# Nanobody mutations against an anti-anti-sigma factor

The target is an anti-anti-sigma factor from Intrasporangiaceae.

Target sequence: MHDFSVGLSTDRGVAHVRLAGELDLAASDLFEPVVGQVLWLGVPRVWVELDRLWFCDVAGVRQLVDAYQRWREHGLAVGLRGARSPVRQVFTLTGHGHLLGVPSTDL

Starting nanobody, numbered sequentially along the chain: QVQLQESGGGLVQAGGSLRLSCVASGRIDDLYVMVWFRQAPGKERKFVAAILGGGTSYAESVKGRFTISRDNAKNTVHLQMNSLKPEDTAVYYCHSRKLDSGPRYWGKGTQVTVSS

Predicted complex (target, then binder):
């Protein structure tokens, strides 16, 4: 847990969720409130910035997939970007590598 | 259960090179991420480099100068450190864990001191 941080900022109607460190099950207490805060902001788009994550385990991938789905269900355009090799490999191994590609829309 | 032992630290002049090794006492495979962290005096422990399977990642401050590699036959991970700077001075720790949840393993660290 101590090696994880999350920041939320907005710029011109876009939320930016910036993750750093290691995302695993222990991160839930910090990450879940931010998922809700993004919904409360009422913005049409969220970018999840992964370039400062050095690792993400299977539980971490599940947390990101769940957030992605929840935001999409509320009508947000969602993108995950900046993932580095260890994080990208875990997404691929768990069958979610497609979420790390080019966003389906450029809203 | 895994125990990690670092070696290869020492005193080196700026511009020099060192090669760190971390030997694991227990079976590790390509489902273990192997990581180097470092901690300078009075500072927080910081990520340096990671390897999982064939994929690698580096902190921006060391990219291009450090290379992480892994020898699964010897249960060893290496950190080749070139073009060392005084700001690279730190205790370097080897760290590991599996992709699934499970215990985290830390070595006791090896001191690297870079003099100008």
């Amino acid at each position: 847990m101590h090696d994880f941080s999350v920041g939320l900022s907005t710029d011109r109607g876009v939320a930016h969720v910036r993750l750093a460190g290691e995302l695993d099950l222990a991160a839930s207490d910090l990450f879940e409130p931010v998922v809700g805060q993004v919904l409360w902001l009422g913005v049409p788009r969220v970018w999840v910035e992964l370039d400062r994550l050095w690792f993400c385990d299977v539980a971490g991938v599940r947390q990101l997939v769940d957030a992605y789905q929840r935001w999409r269900e509320h009508g947000l355009a969602v993108g995950l970007r900046g993932a580095r090799s260890p994080v990208r490999q875990v997404f691929t191994l768990t069958g979610h590598g497609h979420l790390l590609g080019v966003p389906s829309t450029d809203l | 259960q895994v125990q990690l032992q670092e070696s290869g630290g020492g005193l080196v002049q700026a511009g020099g090179s060192l090669r760190l090794s971390c030997v694991a006492s227990g079976r590790i495979d390509d489902l273990y991420v192997m990581v180097w962290f470092r901690q300078a005096p009075g500072k927080e422990r910081k990520f340096v480099a990671a390897i999982l399977g064939g994929g690698t990642s580096y902190a921006e401050s060391v990219k291009g100068r450090f290379t992480i590699s892994r020898d699964n036959a010897k249960n060893t991970v290496h950190l080749q450190m070139n073009s060392l700077k005084p700001e690279d001075t730190a205790v370097y720790y080897c760290h590991s864990r599996k992709l699934d949840s499970g215990p985290r393993y830390w070595g006791k660290g090896t001191q690297v001191t870079v003099s100008s």

All structures and binding outcomes here come from computation, not measurement.

## G55R/R97N

Can you tell whether G55R/R97N compromises predicted binding? Yes, severely, so the starting design remains the current lead. The binder's Arg97 forms salt bridges with target Glu22, Asp24 and Asp57, which neutral Asn cannot. That loss may matter, but the mutant has no reliable pose and neither mutation is isolated.

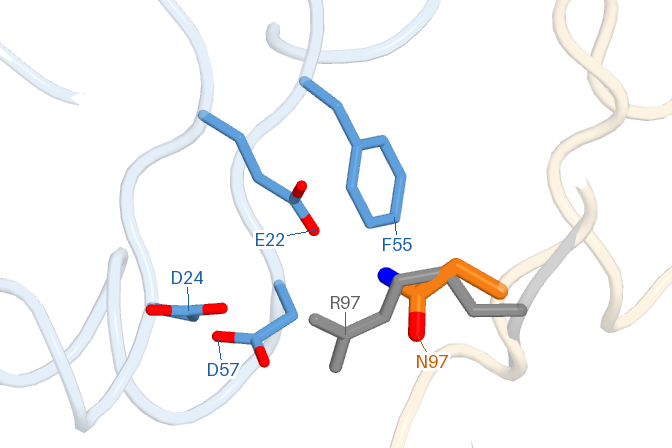
R97N on the earlier pose, with the old side chain gray, the new orange, and target Glu22, Asp24, Phe55 and Asp57 blue. These views use one predicted model apiece and draw its polar contacts as dashes; the description keeps to bonds found in a majority of the models.

## L99F/D100L

Does L99F/D100L weaken modelled binding? Yes, it does. In the lead, Leu99 rests against target Phe55 and makes a backbone hydrogen bond with target Val58, which the binder's Asp100 only grazes. The mutant's placement is too uncertain to explain the decline.

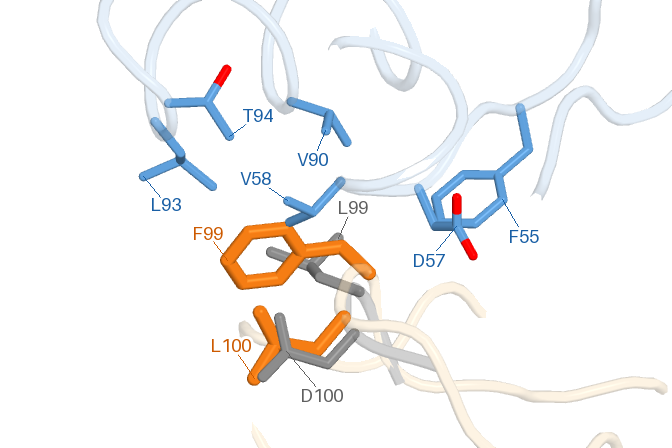
L99F/D100L with target Phe55, Asp57, Val58, Val90, Leu93 and Thr94.

## L52I/D100N

True or false: is L52I/D100N predicted to bind less tightly than the current lead? True, far less tightly. The binder's Leu52 lies against target Pro86 and Gln89. Ile branches closer to the backbone and may fit poorly, though no dependable pose emerges and D100N could contribute.

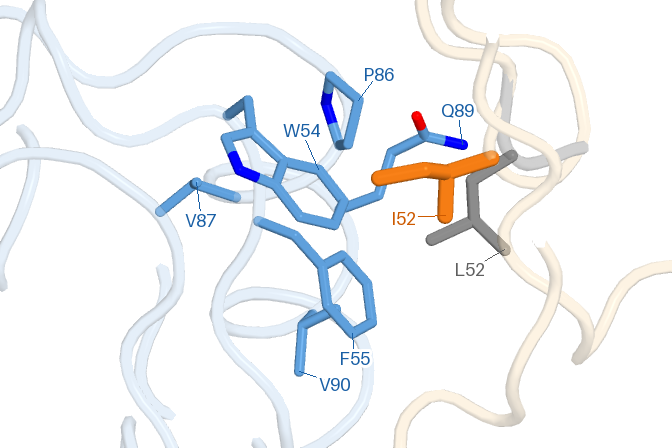
L52I on the earlier pose, with target Pro86, Gln89 and Val90.

## G55A

Can you tell whether G55A harms predicted binding? Yes, it suffers. The binder's new methyl group meets target Ser85, but its Leu52 loses a backbone hydrogen bond to target Gln89. This loop may need glycine's flexibility.

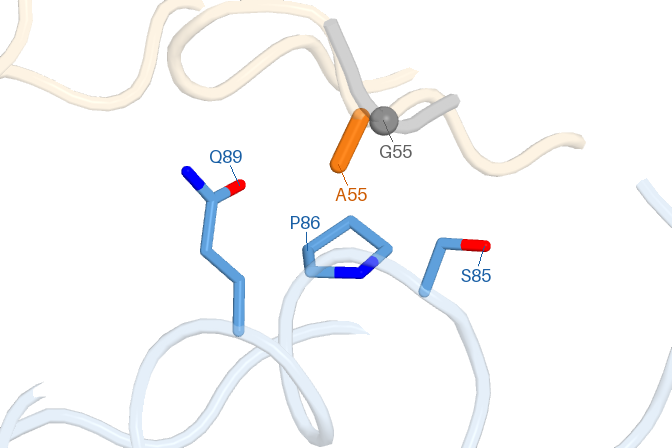
G55A with target Ser85, Pro86 and Gln89.

## L52V

Does L52V weaken computed binding? Yes, greatly. No trustworthy pose replaces the binder's Leu52 contacts with target Pro86 and Gln89. Val, like Ile, branches at the beta carbon, suggesting that this shape is unwelcome here.

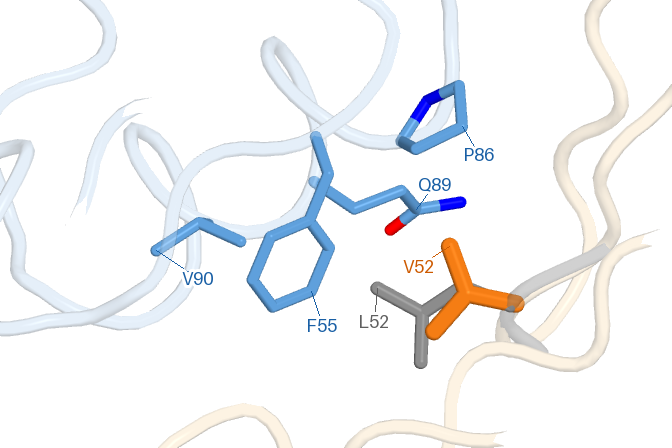
L52V with target Phe55, Pro86, Gln89 and Val90.

## V33F/T56Y

True or false: is V33F/T56Y expected to bind less tightly than the current lead? False; it binds more tightly in the model and becomes the lead. The binder's Val33 lay against target Phe55, whereas Phe33 also reaches Cys56, Pro86 and Val90. The binder's Tyr56 only skims the target, and some packing by its Leu52, Arg97 and Leu99 disappears. Broader nonpolar coverage by the Phe33 ring is a plausible explanation, but neither mutation is tested alone.

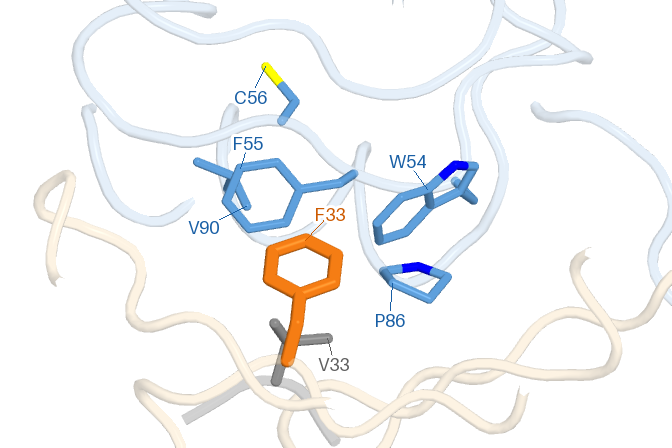
V33F with target Trp54, Phe55, Cys56, Pro86 and Val90.

## L52N

Can you tell whether L52N compromises predicted binding? It doesn't; it strengthens it, and is carried forward. The binder's Asn52 keeps Leu's packing against target Pro86 and hydrogen-bonds to that residue's backbone, while the backbone bond to target Gln89 goes. Asn seems to offer a Leu-like shape, without beta branching, plus a useful polar tip.

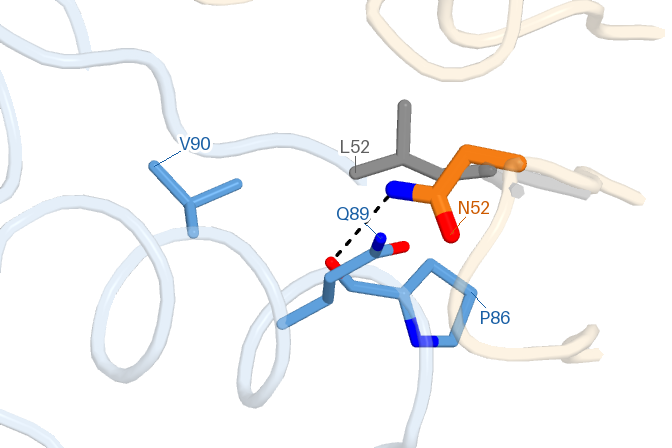
L52N with target Pro86, Gln89 and Val90.

## R97L

Does R97L weaken modelled binding? Yes, it does. The binder's Leu97 nestles against target Trp54 and Phe55 but gives up Arg's salt bridges with Glu22 and Asp24. Hydrogen bonds gained elsewhere apparently fail to compensate, suggesting that this acidic patch favors a positive partner.

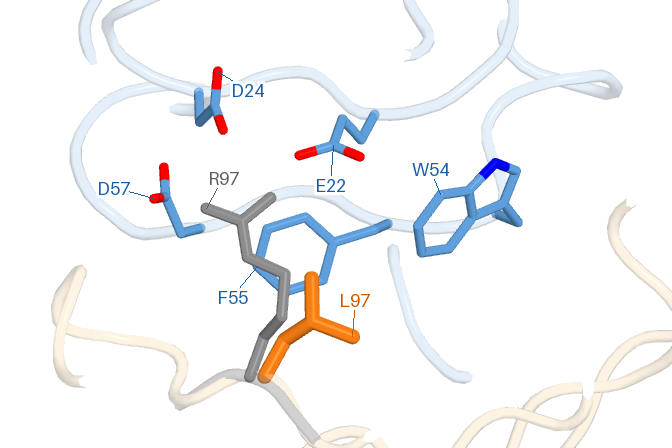
R97L with target Glu22, Asp24, Trp54, Phe55 and Asp57.

## S57D

True or false: is S57D predicted to bind less tightly than the current lead? False; the two are roughly equal, and Ser stays. The binder's Asp57 adds a salt bridge with target Arg84, while its Tyr58 loses a backbone hydrogen bond to that residue. The changes may offset each other.

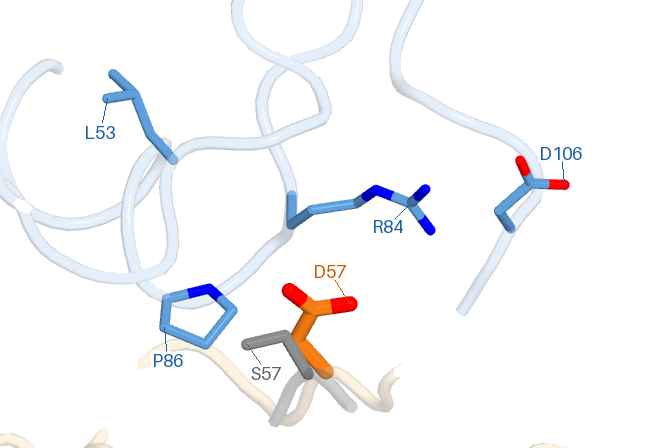
S57D with target Leu53, Arg84, Pro86 and Asp106.

## G53N

Can you tell whether G53N impairs predicted binding? No, it is essentially intact, and the lead is unchanged. The binder's Gly53 only brushes target Gln89, and Asn53 finds no lasting partner, so little seems at stake.

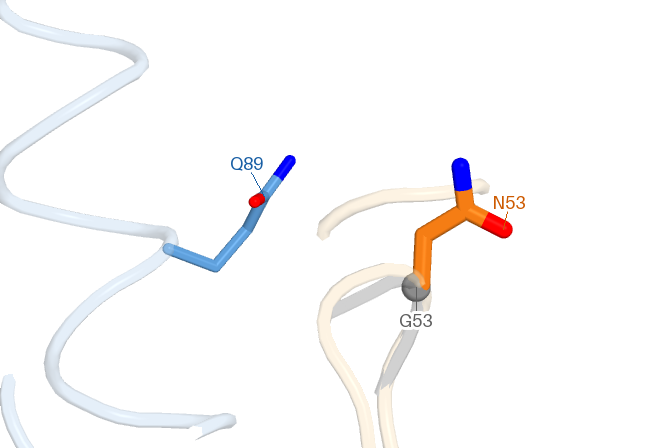
G53N with target Gln89.

## L31A

Does L31A weaken computed binding? Yes, it does. The binder's Leu31 lightly touches target Leu93, and the shorter Ala makes no consistent contact. So small a loss does not fully explain the result.

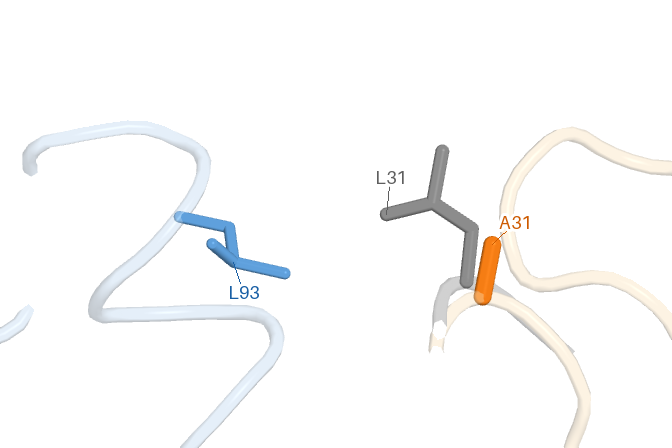
L31A with target Leu93.

## L31Y

True or false: is L31Y expected to bind less tightly than the current lead? False; they are about level, and Leu is kept. The binder's Tyr31 settles against target Leu93, but its Tyr58 loses the backbone bond to target Arg84. A ring appears tolerated here without a net benefit.

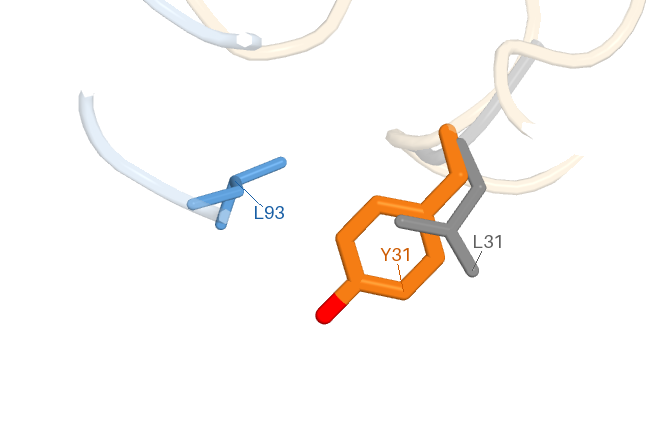
L31Y with target Leu93.

## L99M

Can you tell whether L99M compromises predicted binding? It doesn't; it improves it, giving a new lead. The binder's Met99 retains the backbone hydrogen bond with target Val58 and the packing on Val90, and extends to Leu93. A flexible, unbranched chain probably suits this nonpolar helix surface. Elsewhere, the binder's Ser101 gains a hydrogen bond to target Asp57, and its Tyr58 loses the bond to target Arg84.

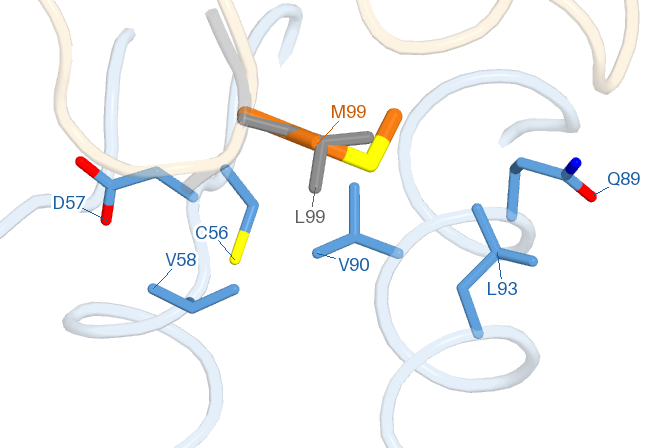
L99M with target Cys56, Asp57, Val58, Gln89, Val90 and Leu93.

## A50T/H95W

Does A50T/H95W weaken modelled binding? No, it strengthens it, and both mutations join the lead. The binder's Ala50 scarcely reached target Trp54, whereas Thr50 presses against it and hydrogen-bonds to its backbone. The binder's His95 met Trp54, and the larger Trp95 also covers target Glu22 and Phe55. Both may help enclose the target's aromatic loop, but their contributions cannot be separated.

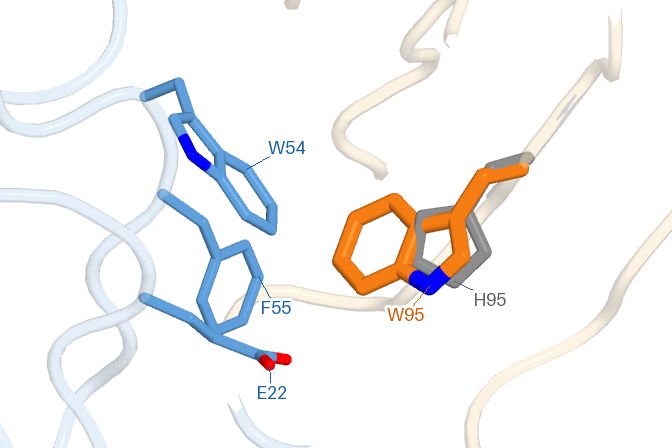
H95W with target Glu22, Trp54 and Phe55.

## L31M/N52G

True or false: is L31M/N52G predicted to bind less tightly than the current lead? True, by a wide margin. The binder's Gly52 loses Asn's packing and hydrogen bond at target Pro86, and its Met31 makes no stable contact. Its Val35 and Thr50 also let go of target Trp54. Removing Asn may unsettle the neighboring interface, though L31M could share responsibility.

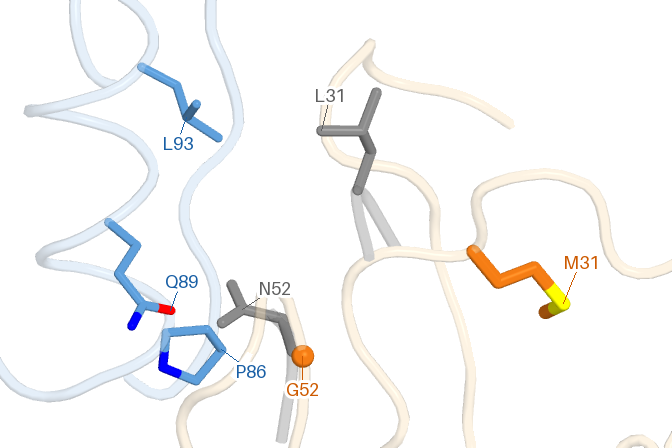
L31M/N52G with target Pro86, Gln89 and Leu93.

## T50A/R97F

Can you tell whether T50A/R97F damages predicted binding? Yes, badly. The binder loses both the hydroxyl that bonds to target Trp54's backbone and the charge that pairs with target Glu22 and Asp24. Either could matter, and no convincing pose is found.

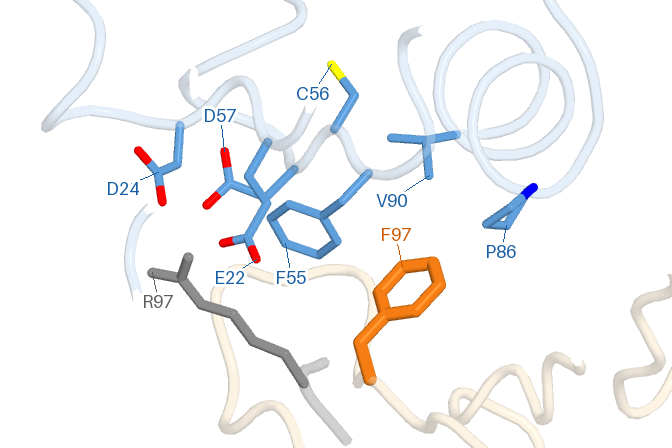
R97F with target Glu22, Asp24, Phe55, Cys56, Asp57, Pro86 and Val90.

## G55R/R97Q

Does G55R/R97Q weaken computed binding? Yes, sharply. The binder adopts a different pose, with its Gln97 hydrogen-bonding to target Asp57 and the Val58 backbone in place of Arg's salt bridges to Glu22 and Asp24. Its Arg55 finds no regular partner, so moving the charge there appears to be no substitute.

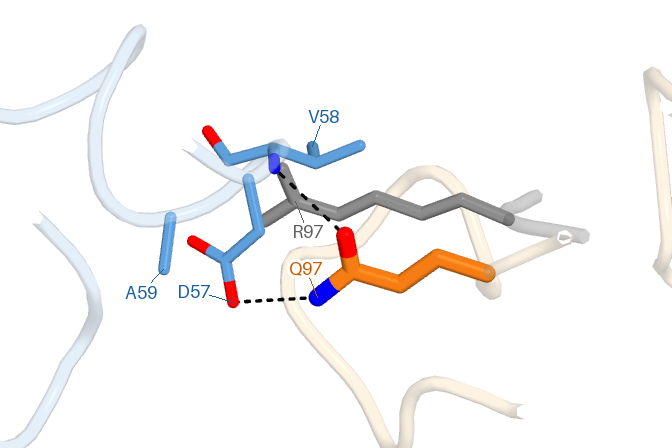
R97Q with the old binder laid onto the new pose, beside target Asp57, Val58 and Ala59.

## S57A/R97S

True or false: is S57A/R97S expected to bind less tightly than the current lead? True, much less tightly. The binder's Ala57 still meets target Arg84, while its Ser97 keeps target Phe55 but loses the salt bridges. Its Phe33 and Trp95 also shed contacts. The missing charge is the likelier cause, although this pair cannot prove it.

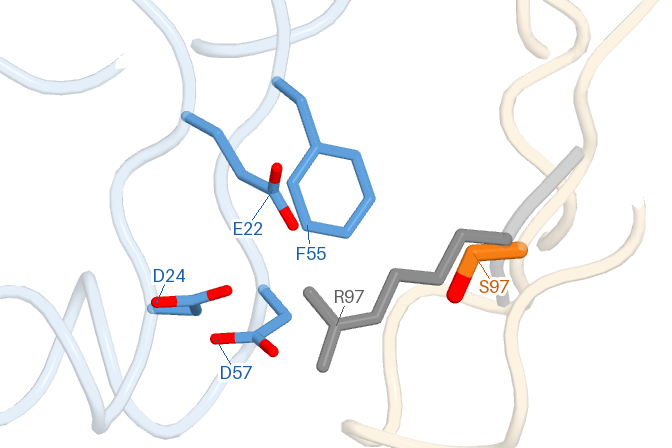
R97S with target Glu22, Asp24, Phe55 and Asp57.

## What this target wants from a binder

The best design carries V33F/A50T/L52N/T56Y/H95W/L99M. It has a confidently modelled interface and is predicted to bind far better than the start.

Final sequence: QVQLQESGGGLVQAGGSLRLSCVASGRIDDLYFMVWFRQAPGKERKFVATINGGGYSYAESVKGRFTISRDNAKNTVHLQMNSLKPEDTAVYYCWSRKMDSGPRYWGKGTQVTVSS

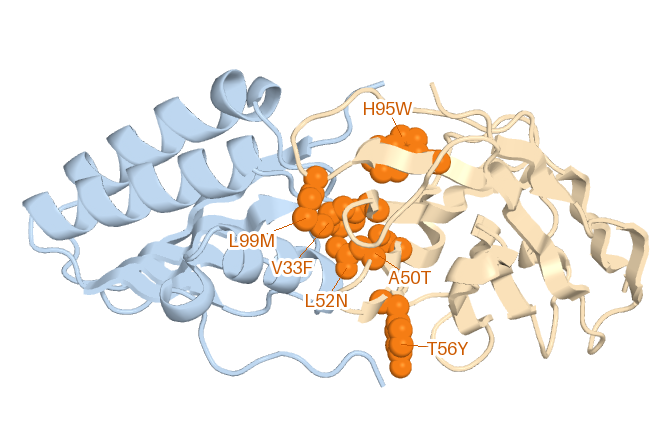
The final complex, with the target pale blue, the binder pale orange, and side chains that differ from the start as orange spheres.

The predictions favor nonpolar coverage of target Trp54 and Phe55. The binder's Phe33 and Trp95 reach both, while its Val35, Phe37, Phe47 and Thr50 surround Trp54. Phe33, Thr50 and Trp95 each arrived in a double mutant, so their individual value is uncertain.

Along the target's neighboring helix, the predictions favor Asn at binder position 52, hydrogen-bonding to the Pro86 backbone, and flexible Met at binder position 99, reaching Val90 and Leu93. The target's acidic Glu22 and Asp24 call for positive charge, supplied by the binder's Arg97 and Arg104. Every mutant replacing Arg97 fares worse.

The predictions also argue against beta branching or glycine at binder position 52, replacing its Gly55, and shrinking its Leu31 to Ala. An added contact alone, as with S57D or L31Y, need not improve predicted binding.